Exploring a minibinder interface one step at a time

The target is the small ribosomal subunit protein uS8c from Mesangiospermae.

Target sequence: MQFFPGYISMVRVSVLNDALKSMYNAEKRGKRQVMIRPSSKVIIKFLLVMQKHGYIGEFEYVDDHRAGKIVVELNGRLNKCGVISPRFDVGIKEIEPWTARLLPSRQFGYIVLTTSAGIMDHEEARRKNVGGKVLGFFY

Starting minibinder: EPDFSKMSEEELREHARELIREFLERMDEFGGADEDLEGEAFSFLIRLSKFDLRYYDELASAFRVYMTSDDPEVRERALRDFKEYLKKILQ

Every structure and outcome below is a computational prediction, not a laboratory measurement.

Problem 1. The starting design is the first baseline. Binder residues Arg26 and Phe30, in helix 1, make no steady contact with the target. What does p.Arg26Glu/p.Phe30Trp do?

Solution. The pair is predicted to be strongly deleterious, leaving no reliable binding pose, and is discarded. Contacts cannot explain this. The charge reversal or the larger ring may disturb the binder's own fold.

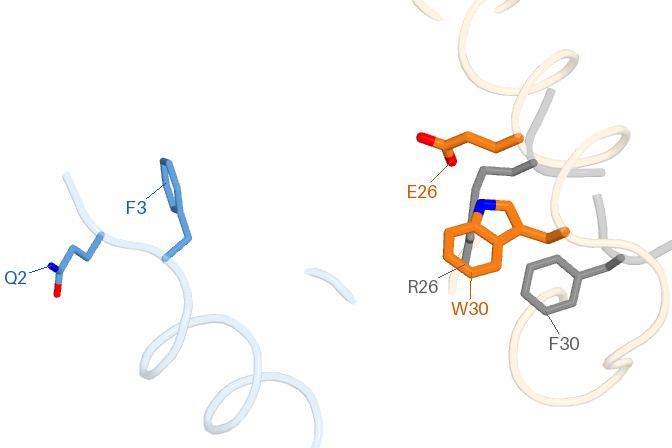
Binder mutations p.Arg26Glu/p.Phe30Trp with target Gln2 and Phe3; old side chains are gray, new ones orange and target residues blue. These views use one predicted model apiece and draw its polar contacts as dashes; the text counts only contacts that most of the models share.

Problem 2. Binder Arg64, in helix 3, hydrogen-bonds to the backbone of target Arg101 and lies against Arg101 and Leu102. How does p.Arg64Tyr fare?

Solution. It is inferior by the score, so Arg64 stays. The tyrosine trades those contacts for target Phe108, and binder Phe63 loses target Leu102. A stiff ring probably cannot reach the backbone as a flexible, basic side chain can.

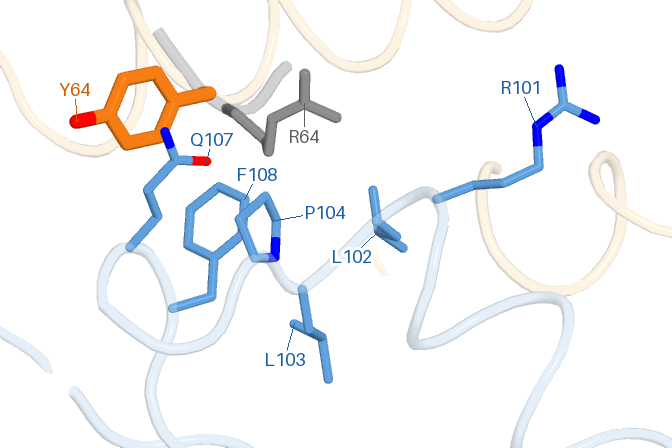
Binder p.Arg64Tyr with target Arg101, Leu102 and Phe108.

Problem 3. Binder Ile46, in helix 2, touches target Ile84, Phe88 and Trp98. Binder Met67, in helix 3, touches target Lys80 and Phe137 and makes a backbone hydrogen bond to Tyr139. What follows from p.Ile46Met/p.Met67Ile?

Solution. The pair is predicted to destabilize the complex and is dropped. Met46 gives up target Ile84 but reaches Leu102, Ile111 and Val134, while Ile67 shifts from Lys80 and Phe137 toward Pro104. Hydrogen bonds from binder Asp36 to target Asn17 and binder Gly39 to target Ser85 vanish. The binder may sit differently, though neither mutation can be singled out.

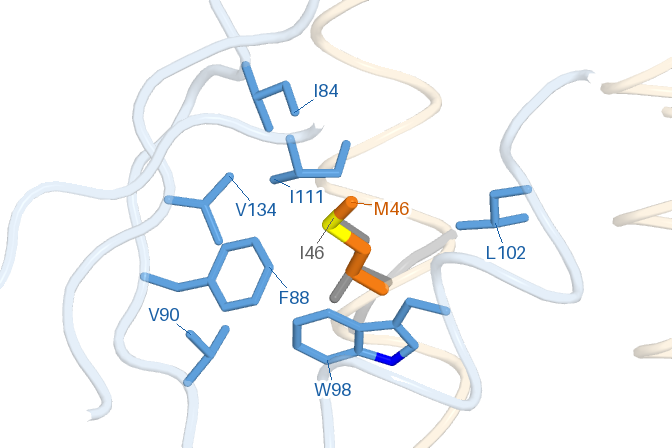
Binder p.Ile46Met with target Ile84, Phe88, Trp98, Leu102, Ile111 and Val134.

Problem 4. Binder Glu35, in helix 2, rests against target Lys21 and Tyr24. What is the effect of p.Glu35Gln?

Solution. It is predicted to be beneficial and joins the baseline. Gln35 touches the same two residues, so the contacts leave the gain unexplained. The glutamate formed no salt bridge, and a neutral amide of similar size may be easier to shield from water.

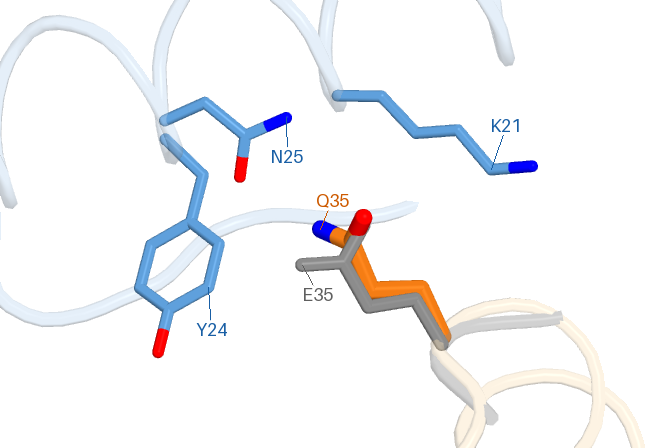
Binder p.Glu35Gln with target Lys21, Tyr24 and Asn25.

Problem 5. Binder Ser43, in helix 2, touches target Ser85 and hydrogen-bonds to the backbone of Pro86. How does p.Ser43Trp compare with the baseline?

Solution. It is predicted to be severely damaging, and Ser43 remains. No dependable pose emerges. The helix runs close to a target loop here, probably leaving too little room for an indole ring.

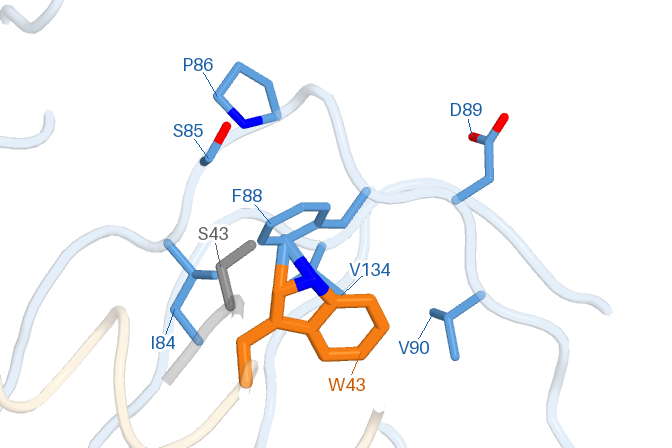
Binder p.Ser43Trp with target Ile84, Ser85, Pro86 and Phe88.

Problem 6. Binder Ile46 meets target Ile84, Phe88 and Trp98. In the current baseline, binder Met67 touches target Phe137 and makes backbone hydrogen bonds to Lys80 and Tyr139. What does p.Ile46Met/p.Met67Phe do?

Solution. The pair is predicted to be deleterious and is set aside. Met46 adds target Val134. Phe67 lies against target Lys80, Phe137 and Tyr139 but loses the hydrogen bond to Tyr139. Broader packing need not mean a better fit, and this step alone cannot assign the loss.

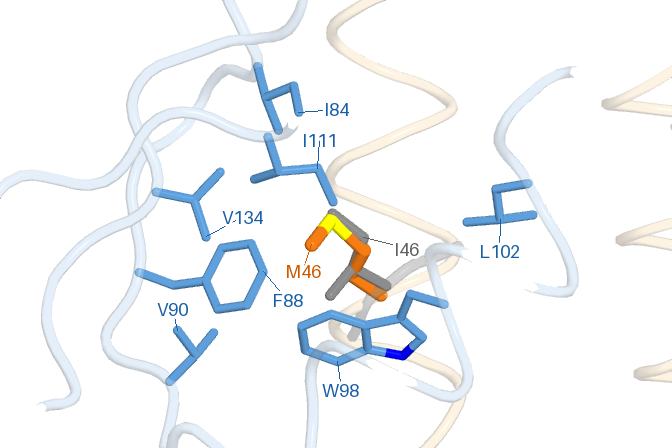
Binder p.Ile46Met with target Ile84, Phe88, Trp98 and Val134.

Problem 7. What happens with p.Met67Phe alone, at the binder position that touches target Phe137 and bonds to Lys80 and Tyr139?

Solution. It is far inferior by the score, so Met67 stays. The backbone hydrogen bonds survive, but packing on target Phe137 is lost, as is binder Arg47's contact with target Phe88. In this background the rigid ring seems to fit less well than flexible methionine, which makes it a suspect in step 6.

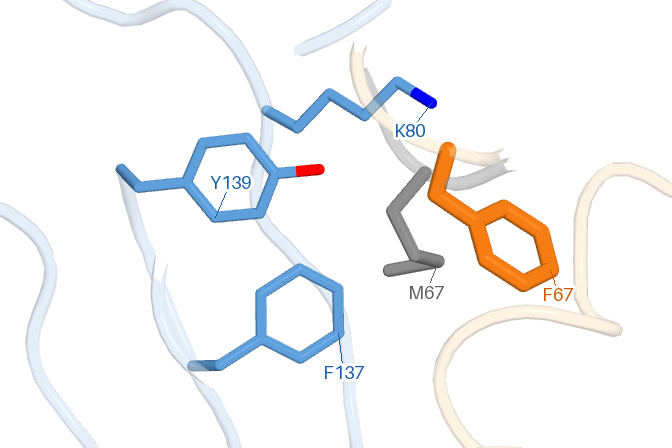
Binder p.Met67Phe with target Lys80, Phe137 and Tyr139.

Problem 8. Binder Arg64 bonds to the backbone of target Arg101 and touches Leu102. What comes of p.Arg64Lys?

Solution. The mutation is predicted to be neutral and is not adopted. Lys64 keeps both interactions and also lies along target Arg101. Unlike tyrosine, lysine apparently supplies what matters: a long, flexible chain ending in a hydrogen-bond donor.

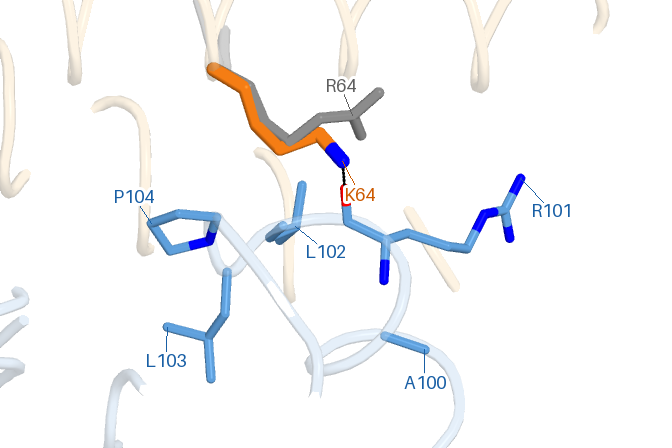
Binder p.Arg64Lys with target Ala100, Arg101 and Leu102.

Problem 9. Binder Glu40, in helix 2, only grazes target Ser85. What is predicted for p.Glu40Asn?

Solution. It is predicted to be tolerated, without a gain, so the baseline stands. Asn40 hydrogen-bonds to the backbone of target Ser85. The new bond may merely replace one with water.

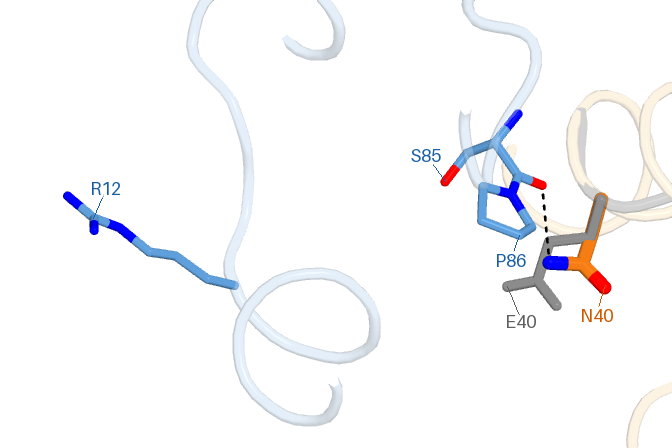
Binder p.Glu40Asn with target Arg12, Ser85 and Pro86.

Problem 10. Binder Glu38, in helix 2, lies against target Lys80 and forms a salt bridge with it. Binder Asp70, in a loop, brushes target Tyr24. How does p.Glu38Gln/p.Asp70Glu fare?

Solution. The pair is predicted to destabilize the complex greatly and is rejected. Gln38 scarcely reaches target Lys80, Glu70 has no steady partner, and binder Gly39 loses its backbone bond with target Ser85. The missing salt bridge is a plausible cause, though neither mutation is tested alone. Unlike Glu35, this glutamate had a charge partner to lose.

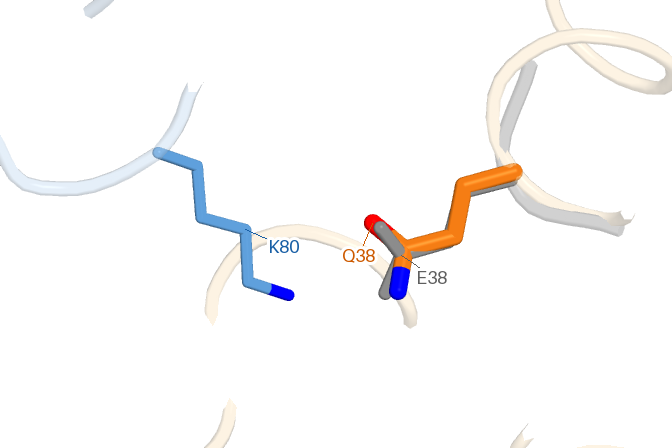
Binder p.Glu38Gln with target Lys80.

Problem 11. Binder Lys50, in helix 2, forms a salt bridge with target Glu94. What does p.Lys50His do?

Solution. It is predicted to be neutral, and Lys50 remains. His50 touches target Glu94 without a salt bridge, while binder Asp70 gains one with target Lys28. Either the original pairing contributes little or the new one offsets its loss.

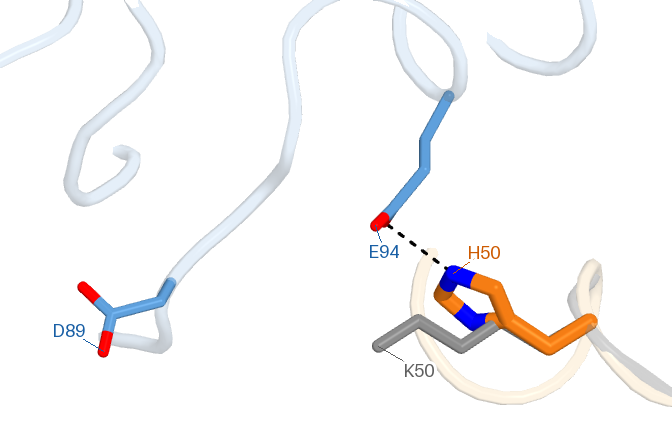
Binder p.Lys50His with target Asp89 and Glu94.

Problem 12. Binder Ile46 sits against target Ile84, Phe88 and Trp98, and binder Lys50 pairs with target Glu94. What is the outcome of p.Ile46Met/p.Lys50Arg?

Solution. The pair is predicted to be advantageous, and both mutations enter the baseline. Met46 keeps the old partners, adds target Ile111 and Val134, and makes a backbone hydrogen bond to Trp98. Arg50 retains the salt bridge, rests on target Phe88 and bonds to the backbone of Asp89. Binder Ser49 also bonds to target Trp98, and binder Asp70 pairs with target Lys28.

Methionine may reach further into the hydrophobic patch, while arginine's broad tip can serve several partners. The credit belongs to the pair, since Met46 also appears in the inferior designs of steps 3 and 6.

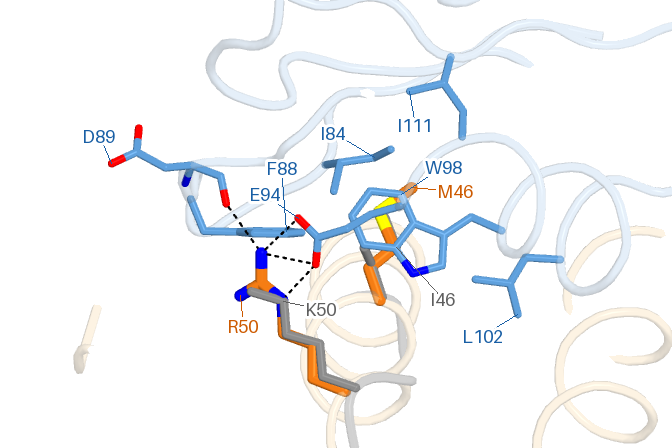
Binder p.Ile46Met/p.Lys50Arg with target Ile84, Phe88, Asp89, Glu94, Trp98 and Ile111.

Problem 13. Binder Phe42, in helix 2, contacts target Ile84, Leu102 and Phe137. What follows from p.Phe42Lys?

Solution. It is predicted to be highly deleterious and is discarded. The binder has no well-defined pose. Replacing a large nonpolar ring with a charge among hydrophobic residues is probably very costly.

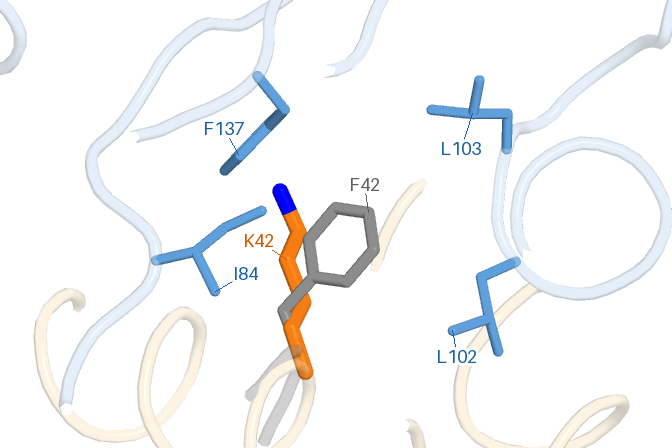
Binder p.Phe42Lys, laid onto the earlier design's pose, with target Ile84, Leu102 and Phe137.

Problem 14. Binder Phe63, in helix 3, leans on target Leu102. How does p.Phe63Ile compare?

Solution. It is far inferior by the score, with no trustworthy pose, so Phe63 stays. Hydrophobicity alone seems insufficient. The shorter, branched isoleucine may fail to fill the ring's space, against the target or between the binder's helices.

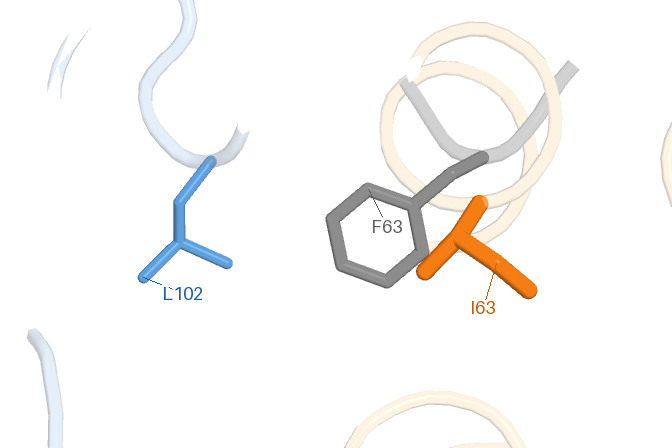
Binder p.Phe63Ile with target Leu102.

Problem 15. Binder Leu45, in helix 2, also touches target Leu102. What is the effect of p.Leu45Tyr?

Solution. It is predicted to be very damaging and is dropped. The complex cannot be modelled with confidence. A larger ring with a polar hydroxyl probably crowds a nonpolar space that suits leucine.

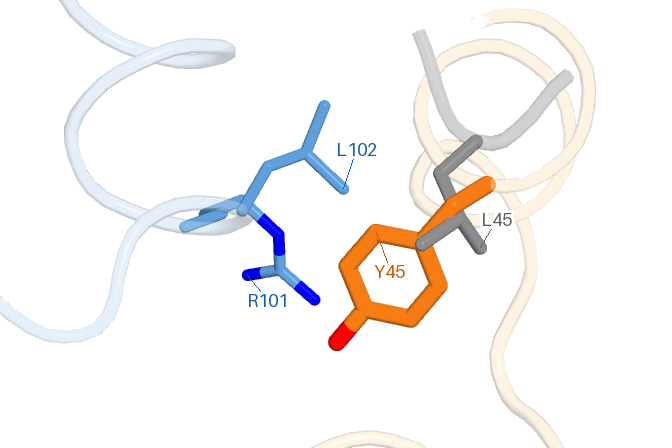
Binder p.Leu45Tyr with target Arg101 and Leu102.

Problem 16. What does p.Phe63Ala do in place of the binder ring that meets target Leu102?

Solution. It is predicted to destabilize the complex severely, again without a reliable pose, and the baseline holds. Alanine would leave a cavity. Together with step 14, this suggests that the position needs phenylalanine's size or flat shape.

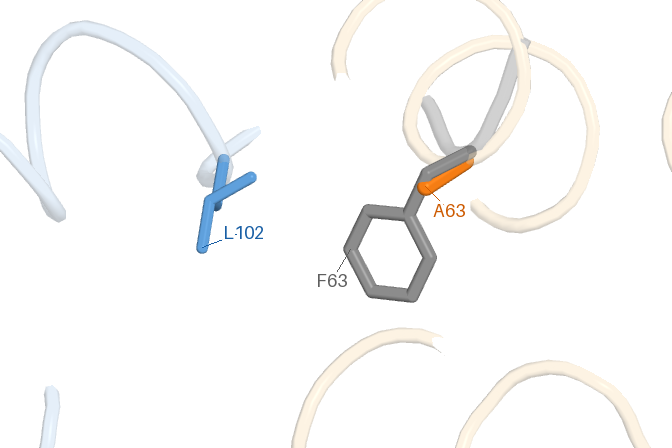
Binder p.Phe63Ala, laid onto the earlier design's pose, with target Leu102.

Problem 17. Binder Ser43 touches target Ser85 and bonds to the backbone of Pro86. Binder Met67 touches target Phe137 and bonds to Lys80 and Tyr139. How does p.Ser43Gly/p.Met67Phe fare?

Solution. The pair is predicted to be neutral and is not carried forward. Gly43 only skims target Ile84, Ser85 and Phe88. Phe67 keeps both backbone bonds and lies against target Lys80, Phe137 and Tyr139. Glycine may give the binder room to accommodate the ring, but the baseline has also changed since step 7.

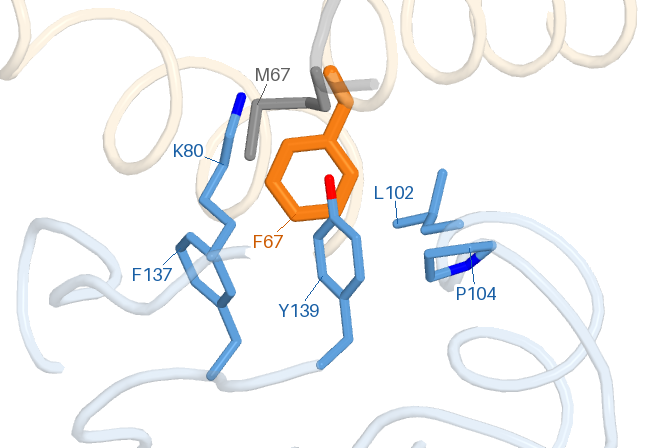
Binder p.Met67Phe with target Lys80, Phe137 and Tyr139.

Problem 18. Binder Arg64 still bonds to the backbone of target Arg101 and touches Leu102. What does p.Arg64Lys do now that Met46 and Arg50 are present?

Solution. It is again predicted to be tolerated without improvement, so Arg64 stays. Lys64 bonds to the backbones of target Ala100 and Arg101 and rests against Arg101 and Leu102. Either basic side chain appears adequate.

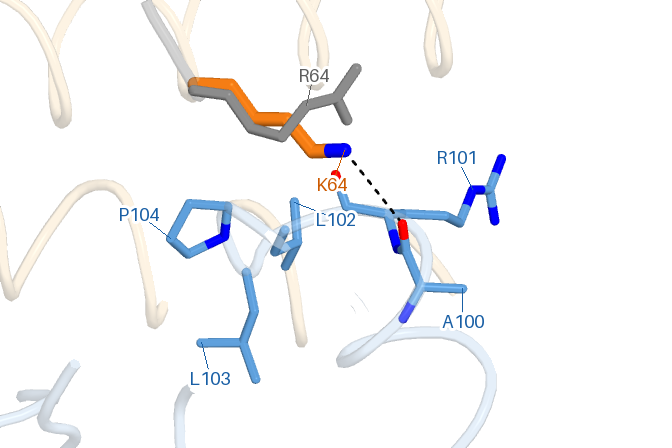
Binder p.Arg64Lys with target Ala100, Arg101, Leu102 and Pro104.

Problem 19. Binder Tyr66, in helix 3, has no steady target partner, while neighbouring Met67 touches target Phe137 and bonds to Lys80 and Tyr139. What comes of p.Tyr66Phe/p.Met67Phe?

Solution. The pair is predicted to be deleterious and is not kept. Phe66 gains no partner, and Phe67 makes the same contacts as in step 17. Binder Asp70 loses its salt bridge to target Lys28, but that also happened in step 17, so these contacts do not explain the difference. The missing hydroxyl or the retention of Ser43 could matter.

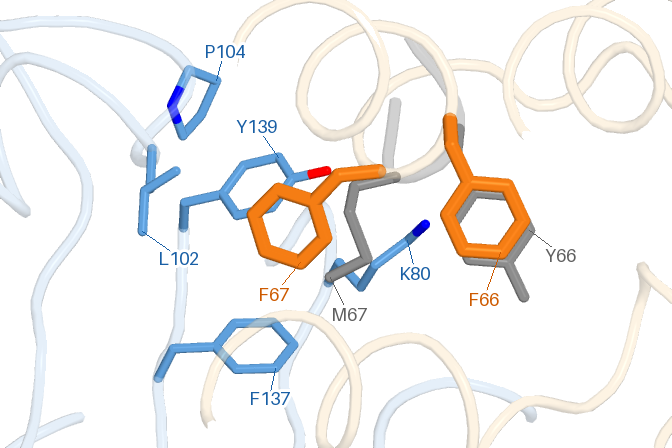
Binder p.Tyr66Phe/p.Met67Phe with target Lys80, Phe137 and Tyr139.

The best design overall comes from step 12 and carries p.Glu35Gln/p.Ile46Met/p.Lys50Arg. It is superior to the start by the score, and its interface is predicted with confidence.

Final sequence: EPDFSKMSEEELREHARELIREFLERMDEFGGADQDLEGEAFSFLMRLSRFDLRYYDELASAFRVYMTSDDPEVRERALRDFKEYLKKILQ

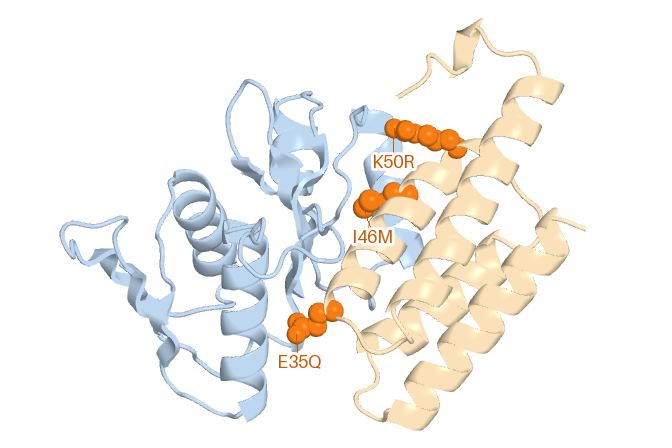
The final complex, with the target pale blue, the binder pale orange and side chains that differ from the start as orange spheres.

The predictions favor a closely fitted hydrophobic center on binder helices 2 and 3. Binder Phe42, Leu45 and Phe63 surround target Leu102, with Phe42 also covering Ile84 and Phe137. Binder Met46, favored together with Arg50, reaches the patch around target Phe88 and Trp98. Position 43 should stay small beside the target's Ser85 loop. Methionine is the safest choice at 67, since no design with isoleucine or phenylalanine there improves on its baseline.

Around this center, the predictions favor glutamine at binder position 35 against target Lys21 and Tyr24, arginine at 50 near target Asp89 and Glu94, and arginine or lysine at 64 for the backbone of target Arg101. An acid at 38, facing target Lys80, is probably worth keeping.

They disfavor a charge at binder position 42, large rings at 43 and 45, tyrosine at 64 and smaller side chains at 63. Even residues with no steady target contact call for care, and extra contacts alone do not ensure stronger predicted binding.